# Substitutions in a minibinder against an anti-sigma factor antagonist

The target is an anti-sigma factor antagonist from Tissierellia, possibly a single domain of it.

Target sequence: MDVIKKDGIFYLSGEFDIFHAGNVESKIMEDYDKKSDLILDFSGVTFMDSTGLGILISMLKELEEDGNTILVKNATKRIKKVFEITELDKVFGIND

Starting binder sequence: GEESAIEFLKELLRLVISLRDPKEIIELLENYAPDYDVDDELLKILIEAIKDEKSVSKKEIIDIVIDLLIFFIEDNADEFYEYREKKRKLQ

Folding the sequences together gives this model.
Amino acid sequence: MDVIKKDGIFYLSGEFDIFHAGNVESKIMEDYDKKSDLILDFSGVTFMDSTGLGILISMLKELEEDGNTILVKNATKRIKKVFEITELDKVFGIND
Amino acid sequence: GEESAIEFLKELLRLVISLRDPKEIIELLENYAPDYDVDDELLKILIEAIKDEKSVSKKEIIDIVIDLLIFFIEDNADEFYEYREKKRKLQ
């Protein structure tokens, strides 16, 4: 799974799961500007499991200590359903 | 049907989050499943997945339910068992 930062947005691509997400959190948090919300582009994310969701929640807990949040942009219909069935769609701004 | 399984798993997720003792999950499943027109095969898959865990913790049960939900919404529930075997080998 790849993470590329461009113009303050982190673009994720591949499978966001227990097999491929091992260093995603560290890659994002090393380059993240702590004065702003974390914006994640999910247009390249093809699959996500409970591990991927757990990583997002872990990062969210850290950001909330500074009054910031995580916004997930451009998730596919399939990935949006994952957020919706776990009731995390509003938490991550899925339909914004 | 598939929609019944998804609704059952969604409600199960809510109930598991409120559980005090994760060891009671099997009894909860058996008592709750009849209220939903749930396929016996779904119950078997879910019970087997929970029994395969070395340590039955609340977090592990939540992860199992979430992962099974994901496989159901993608119409890939049959592949859930293979996915769990692959995950177990990673550990």
């Amino acid at each position: 799974m790849d993470v590329i930062k461009k113009d303050g947005i982190f673009y994720l691509s591949g499978e966001f799961d227990i097999f491929h997400a091992g260093n995603v959190e560290s890659k994002i948090m090393e380059d993240y500007d702590k004065k702003s919300d974390l914006i994640l582009d999910f247009s390249g994310v093809t699959f996500m499991d409970s591990t991927g969701l757990g990583i997002l929640i872990s990062m969210l807990k850290e950001l909330e200590e500074d009054g910031n949040t995580i916004l997930v942009k451009n998730a596919t219909k399939r990935i949006k359903k994952v957020f919706e069935i776990t009731e995390l769609d509003k938490v991550f701004g899925i339909n914004d | 049907g598939e929609e019944s399984a998804i609704e059952f798993l969604k409600e199960l997720l809510r109930l598991v989050i409120s559980l005090r003792d994760p060891k009671e999950i099997i009894e909860l499943l058996e008592n709750y499943a009849p209220d939903y027109d749930v396929d016996d095969e779904l119950l078997k898959i879910l019970i087997e997945a929970i029994k395969d865990e070395k340590s039955v913790s609340k977090k592990e049960i939540i992860d199992i339910v979430i992962d099974l939900l994901i496989f159901f919404i993608e119409d890939n529930a049959d592949e859930f068992y293979e996915y769990r075997e692959k995950k177990r080998k990673l550990q």

All structures and binding effects here are computed rather than measured, and may be mistaken.

## Binder helix 4 against target Phe47 and Arg78

Trial 1. With L28K/E74S present, the binder's hold on the target is predicted to tighten. On binder helix 4, Glu74 lies against target Arg78 and forms a salt bridge with it, whereas the shorter Ser74 makes a hydrogen bond. The charge pair therefore appears dispensable. Binder position 28, in helix 2, has no stable contact as leucine or lysine, though it may still contribute. Both substitutions enter the working design, the best so far, on which each new trial is built.

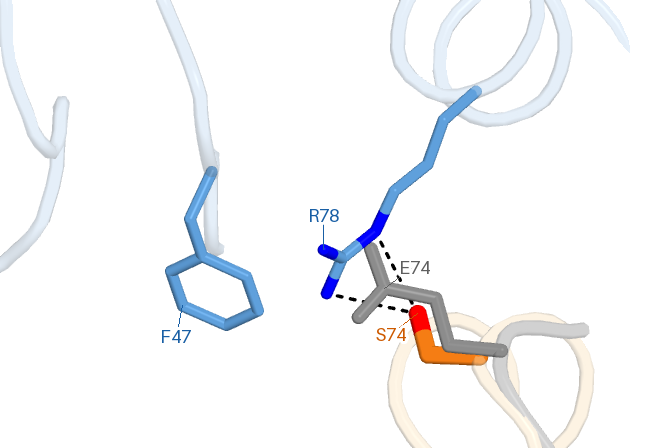
E74S beside target Phe47 and Arg78, with the old side chain gray, the new one orange and target residues blue. These views use one predicted model apiece and draw its polar contacts as dashes; the text counts only contacts that most of the models share.

Trial 2. Compared with the working design, the binder carrying L69F/F71V shows a large loss of predicted affinity. On helix 4, Leu69 rests against target Ile85 and Phe71 against target Phe47, but the variant cannot be placed reliably. Added bulk at 69 may crowd the interface, or valine may be too short to replace the ring at 71. Neither is kept.

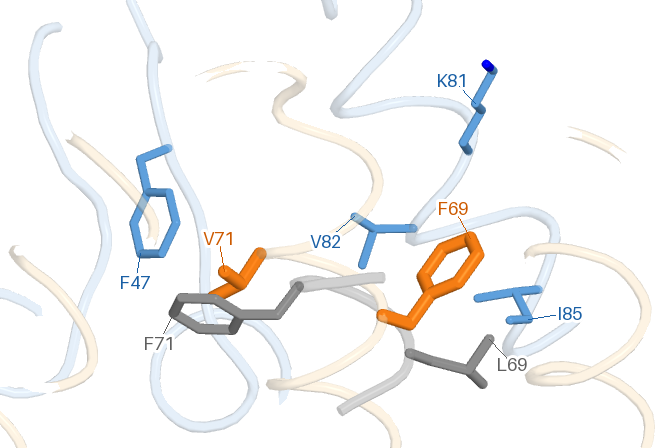
L69F/F71V with target Phe47, Lys81, Val82 and Ile85.

Trial 3. I6L/I70A/S74A yields a binder predicted to grip the target much more firmly than the working design. On helix 1, Ile6 only grazes target Ile85, while Leu6 lies against target Lys81. Ala70 keeps the contacts of Ile70 with target Phe47 and Asp49 but gives up Val82, and Ala74 exchanges the hydrogen bond to target Arg78 for packing against Phe47.

Binder Lys10, Leu13 and Ile66 gain contacts with target Glu87, Thr86 and Leu53, respectively, while binder Ile73 leaves target Ile85. Small, helix-favoring alanines may let the binder settle closer, although the individual effects are not separated. All three substitutions are carried forward.

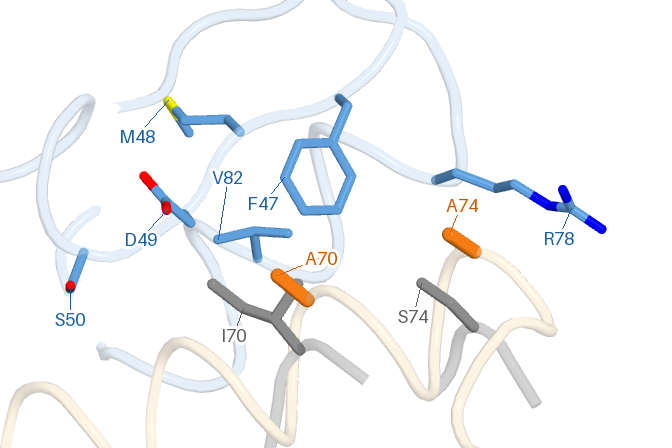
I70A/S74A with target Phe47, Met48, Asp49, Ser50, Arg78 and Val82.

## Around target Ser50 and Lys81

Trial 4. With Y32F/D63A, the binder's hold is expected to loosen. Asp63 on helix 4 sits against target Ser50, which Ala63 scarcely reaches, and binder Lys10 loses target Glu87. Binder residue 32 lies in a loop and has no lasting target contact in either form. Reduced contact with Ser50 is a plausible cause, but the missing tyrosine hydroxyl could act indirectly. The pair is dropped.

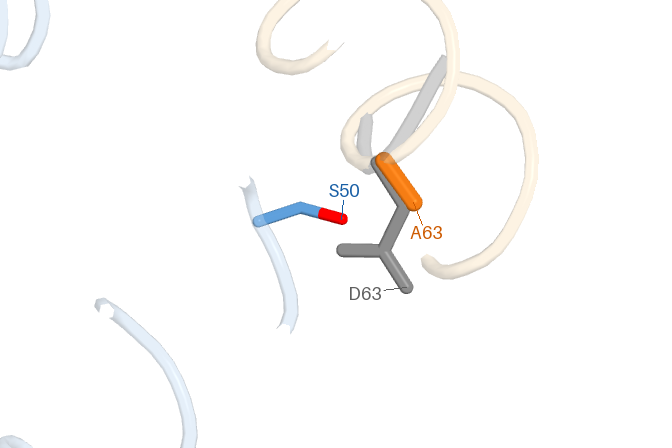
D63A beside target Ser50.

Trial 5. Relative to the working design, the D39Y/I73E binder shows a steep fall in predicted affinity. Ile73 on helix 4 nestles among target Arg78, Lys81 and Val82; Glu73 has only a salt bridge to Lys81. Binder position 39, in helix 3, stays clear of the target.

Binder Leu9 gains target Ile85, and the Ala70 backbone gains a hydrogen bond to target Arg78. However, binder Ile66 loses target Leu53, and Asp67 and Ala70 no longer pack against target Asp49. The charge pair seems a poor replacement for nonpolar packing, and neither substitution is retained.

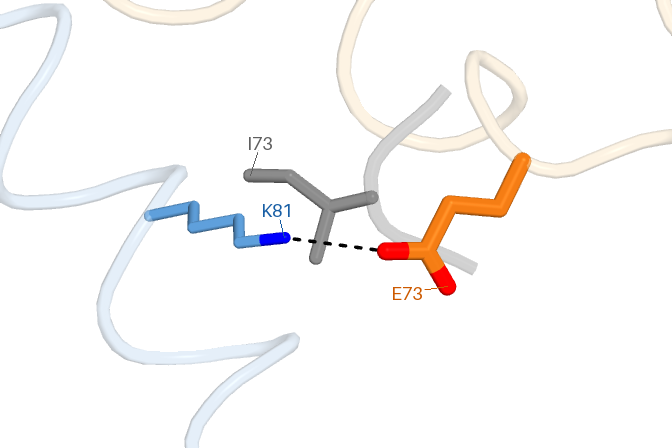
I73E beside target Lys81, with the old binder superimposed on the new pose.

Trial 6. D63M/F71M/K86L gives a binder modelled to grip far less firmly than the working design. It alters the partners of target Ser50 (Asp63), Phe47 (Phe71) and Phe19 (Lys86, on helix 5) together. No dependable pose emerges, so the loss cannot be assigned to one site. Flexible methionine may be a poor stand-in for a short polar group or a rigid ring. The set is discarded.

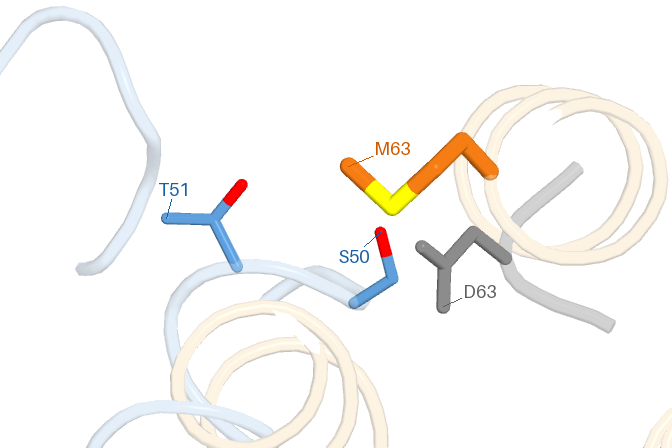
D63M near target Ser50 and Thr51, with the variant superimposed on the earlier design's pose.

Trial 7. When L29V/I73E/E79K is present, the predicted hold loosens sharply. Binder positions 29 (helix 2) and 79 (helix 5) make no persistent target contact before or after. Glu73 lies against target Arg78 and Lys81, with a backbone hydrogen bond to the first and a salt bridge to the second, but lacks the Val82 contact of isoleucine.

Binder Leu13 and Leu69 pick up target Ile85 and Lys81, while Ile66 and Ala70 lose target Leu53 and Asp49. The new polar bonds apparently do not compensate, and the working design stands.

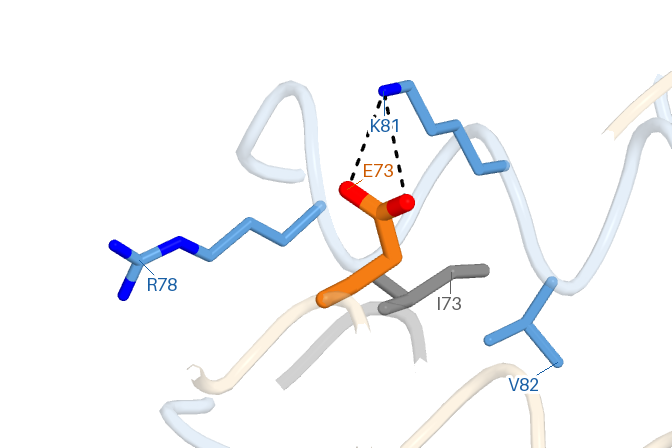
I73E with target Arg78, Lys81 and Val82.

Trial 8. Against the working design, the binder carrying Y32F/D63A/I73E shows a large drop in computed affinity and is set aside. It has no reliable pose. Only I73E distinguishes it from trial 4, which keeps a pose and loses less. In this background the glutamate is therefore harmful, probably because it puts a charge where isoleucine meets target Val82.

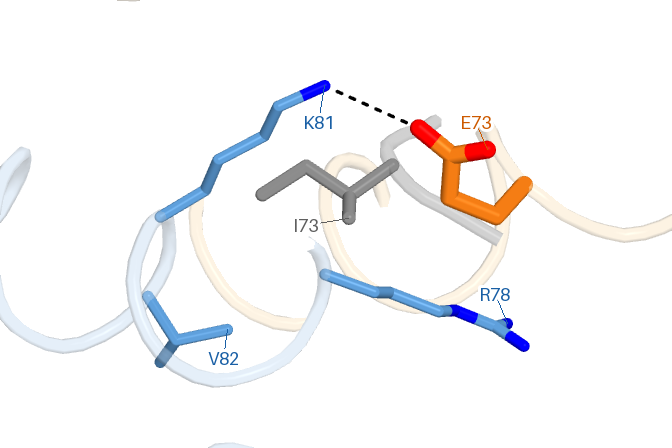
I73E and the neighboring target residues Arg78, Lys81 and Val82.

Trial 9. Y32F/I73E produces a binder expected to grip much more weakly than the working design. With Asp63 in place a pose is obtained, in which Glu73 touches and pairs with target Lys81 but misses Arg78 and Val82. Phe32 remains off the interface. Binder Leu13 gains target Ile85, while Lys10, Ile66 and Asp67 lose packing with target Glu87, Leu53 and Asp49, respectively. The disturbance thus seems to spread across the interface, and the pair is not adopted.

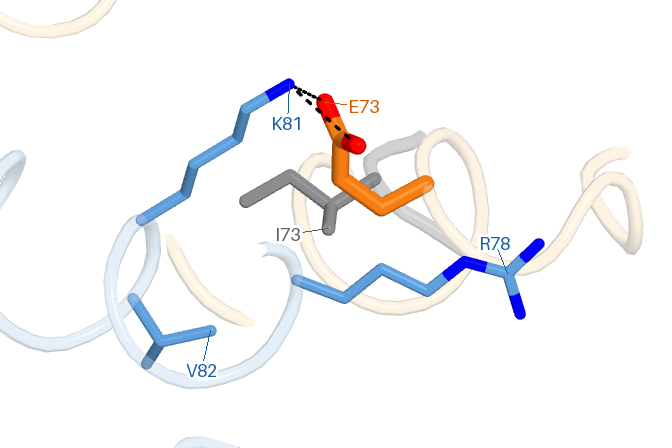
I73E shown against target Arg78, Lys81 and Val82.

Trial 10. With F8T/Y32F, the hold is predicted to loosen greatly. Neither Phe8 in helix 1 nor Tyr32 has a steady target contact, and the variant has no trustworthy pose, so contacts do not explain the result. Replacing a large aromatic residue with threonine, which favors helices less, may unsettle the binder's own fold. Both are left out.

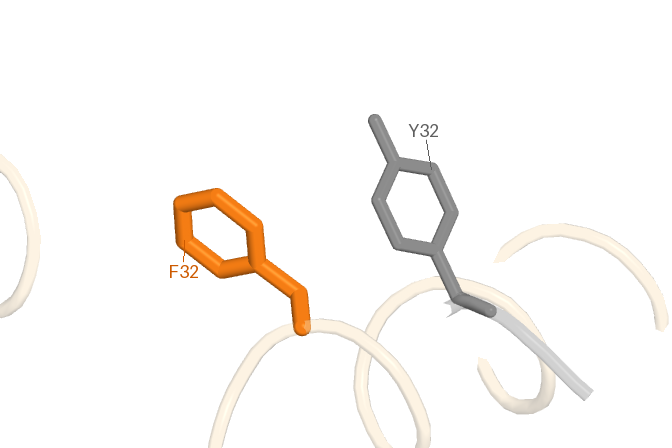
Y32F, with the variant superimposed on the earlier design's pose and no target residue near enough to draw.

Trial 11. Compared with the working design, the D63A/I73E binder suffers a large loss of predicted affinity and is not kept. As in trial 8, it cannot be positioned with confidence, now with Tyr32 intact. The I73E variants that keep Asp63 all have a pose, which suggests that this residue's contact with target Ser50 helps locate helix 4 once packing at 73 is disturbed.

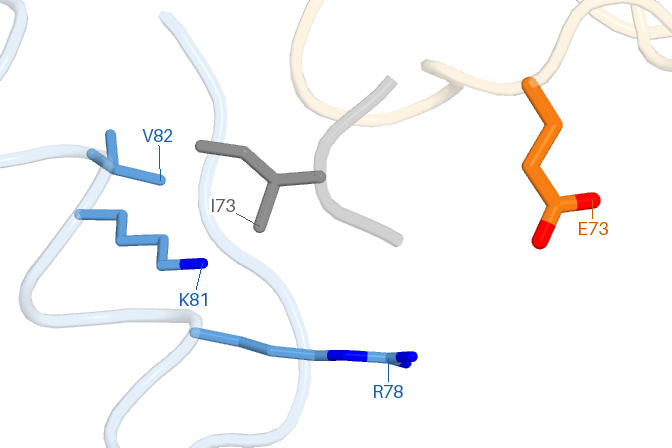
I73E near target Arg78, Lys81 and Val82, with the variant superimposed on the earlier design's pose.

## Binder helix 1 and the target stretch from Lys81 to Glu87

Trial 12. K10W/D67H/F71L yields a binder predicted to grip far less firmly than the working design. Lys10 lies along target Ile85 and Glu87, and Phe71 meets target Phe47. Asp67, despite the like charge of nearby target Asp49, hydrogen-bonds to target Ser50, including its backbone. The variant has no credible pose. Tryptophan may be too bulky, histidine may miss those hydrogen bonds, or leucine may cover Phe47 poorly. None is carried forward.

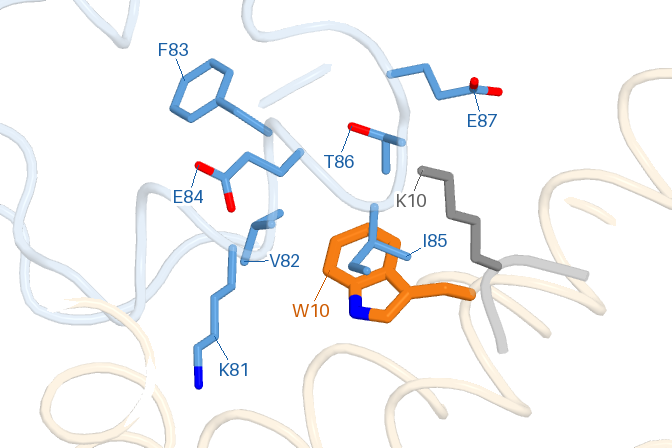
K10W near target Lys81 through Glu87, with the variant superimposed on the earlier design's pose.

Trial 13. With L6A/F71W in place, the modelled hold weakens greatly. Ala6 merely brushes target Lys81 and Ile85, whereas Leu6 rests firmly on Lys81. Trp71 still meets target Phe47, and binder Tyr83 gains target Ile18. Target Asp49, however, loses its packing with binder Asp67 and Ala70 and its salt bridge with binder Lys87. Either the shorter residue at 6 or the larger ring at 71 could be shifting the binder. The pair is dropped.

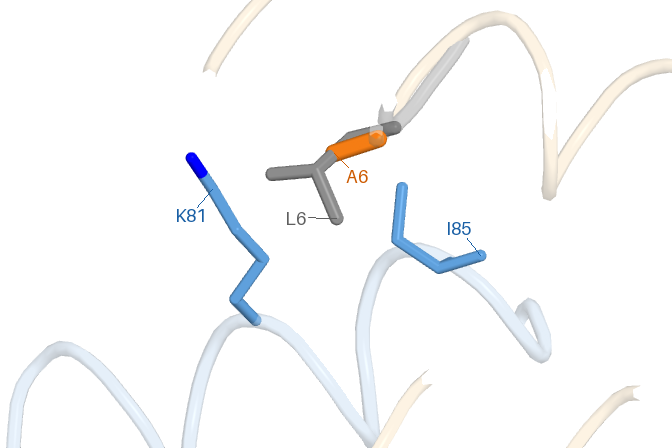
L6A with target Lys81 and Ile85.

Trial 14. Relative to the working design, the binder carrying L6E/R14E/A74S shows lower predicted affinity. Glu6 keeps the contact with target Lys81 and adds a salt bridge, but Glu14 replaces the salt bridge from Arg14 to target Glu87 with like charges in proximity. Ser74 only skims target Phe47 and Arg78.

Binder Asp75 gains a salt bridge to target Arg78, while Lys10, Ala70 and Ile73 lose target Glu87, Asp49 and Val82, respectively. Repulsion and looser packing probably outweigh the new charge pairs, and the working design is unchanged.

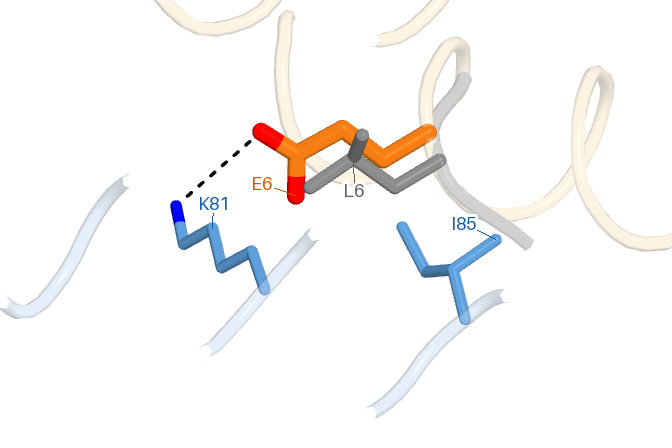
L6E with target Lys81 and Ile85.

Trial 15. E2M/R14A/I73V gives a binder expected to grip much less firmly than the working design. Met2 on helix 1 grazes target Lys81, where Glu2 has no stable contact. Ala14 gives up the salt bridge to target Glu87, and Val73 keeps target Lys81 but loses Arg78 and Val82. Target Asp49 loses the same interactions as in trial 13. Valine may be too short for this site, although the missing arginine could matter as much. The set is discarded.

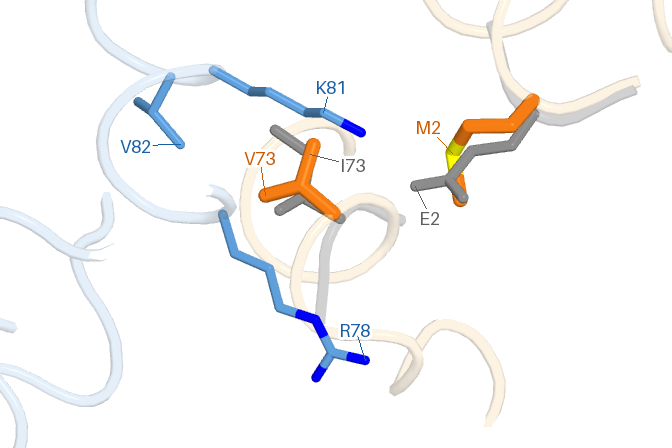
I73V/E2M with target Arg78, Lys81 and Val82.

## Binder helix 5 and the flanking contacts

Trial 16. With E2D/K86Q, the binder's hold is predicted to stay about the same. Residue 2 remains away from the target, and Gln86 lies against target Phe19 as Lys86 does. The backbone of binder Ile73 gains a hydrogen bond to target Arg78. The Phe19 contact probably relies on the methylene groups that lysine and glutamine share, with little need for charge. The working design is retained.

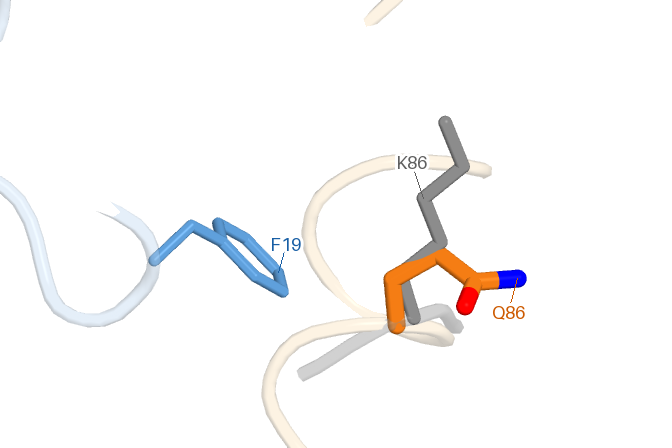
K86Q beside target Phe19.

Trial 17. Compared with the working design, the F71L/Y83H binder shows a large decline in computed affinity. Tyr83 on helix 5 lies against target Phe19 and Asp49 and hydrogen-bonds to Asp49, while Phe71 meets target Phe47. No reliable pose is found. Shorter histidine may fail to combine packing with hydrogen bonding, and leucine removes the ring at 71, so either could be responsible. Neither is kept.

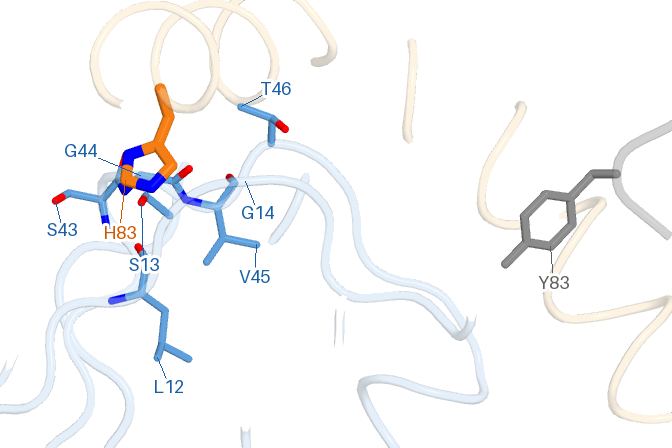
Y83H near target Leu12 through Gly14 and Ser43 through Thr46, with the variant superimposed on the earlier design's pose.

Trial 18. K10A/R14S/K87L yields a binder predicted to grip far more weakly than the working design. Lys10 and Arg14 both engage target Glu87. Binder Lys87 touches target Ile18, forms a salt bridge with Asp49 and hydrogen-bonds to Ser50 and Thr51. The variant has no dependable pose, plausibly because it removes positive charge facing both acidic target residues. It is set aside.

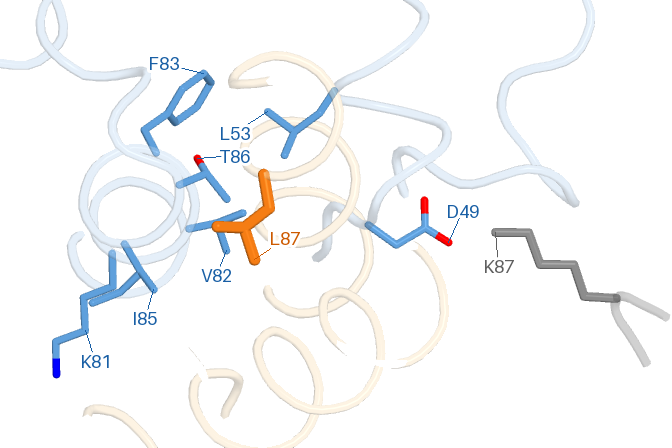
K87L near target Asp49, Leu53, Lys81, Val82, Phe83, Ile85 and Thr86, with the variant superimposed on the earlier design's pose.

Trial 19. With R14L/F71E, the hold is expected to loosen severely, and the variant cannot be placed with confidence. Leucine cannot reproduce the salt bridge from Arg14 to target Glu87, and glutamate puts a charge where Phe71 meets the nonpolar ring of target Phe47. Either could account for the loss, and neither is adopted.

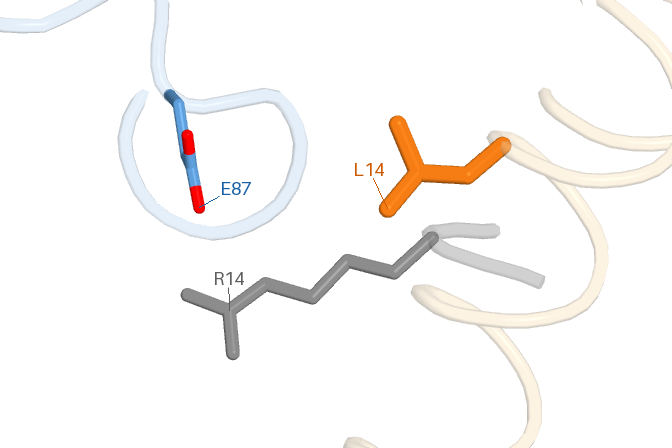
R14L beside target Glu87.

## The interface as a whole

The best design is that of trial 3. It carries I6L/L28K/I70A/E74A relative to the starting binder and is predicted to bind much more strongly, with a confidently modelled interface.

Final binder sequence: GEESALEFLKELLRLVISLRDPKEIIEKLENYAPDYDVDDELLKILIEAIKDEKSVSKKEIIDIVIDLLAFFIADNADEFYEYREKKRKLQ

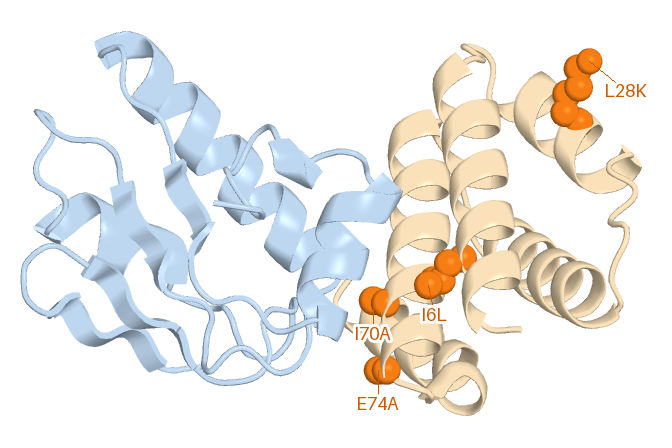
The final complex, with the target pale blue, the binder pale orange and side chains that differ from the start as orange spheres.

Since substitutions are always combined, preferences at single positions are largely inferred. On binder helix 4, the predictions favor small alanines at 70 and 74 alongside Phe71, all against target Phe47, and isoleucine at 73 among target Arg78, Lys81 and Val82. Aspartates at 63 and 67 suit target Ser50, while Ile66 and Leu69 supply nonpolar contact with target Leu53 and Ile85.

On helix 1, they favor leucines at 6 and 13 against target Lys81 and Thr86, and basic residues at 10 and 14 facing target Glu87. On helix 5, Tyr83 and Lys87 bond to target Asp49, Leu90 covers target Ile18 and Phe19, and position 86 appears to accept lysine or glutamine.

The predictions argue against trading the packing at binder position 73 for a salt bridge, and against shortening residue 63. Every variant that replaces Phe71 or Arg14 fares worse, and even residues off the interface, such as Phe8, warrant caution. Overall, the models favor close nonpolar packing along helix 4, flanked by positive charges that meet target Asp49 and Glu87.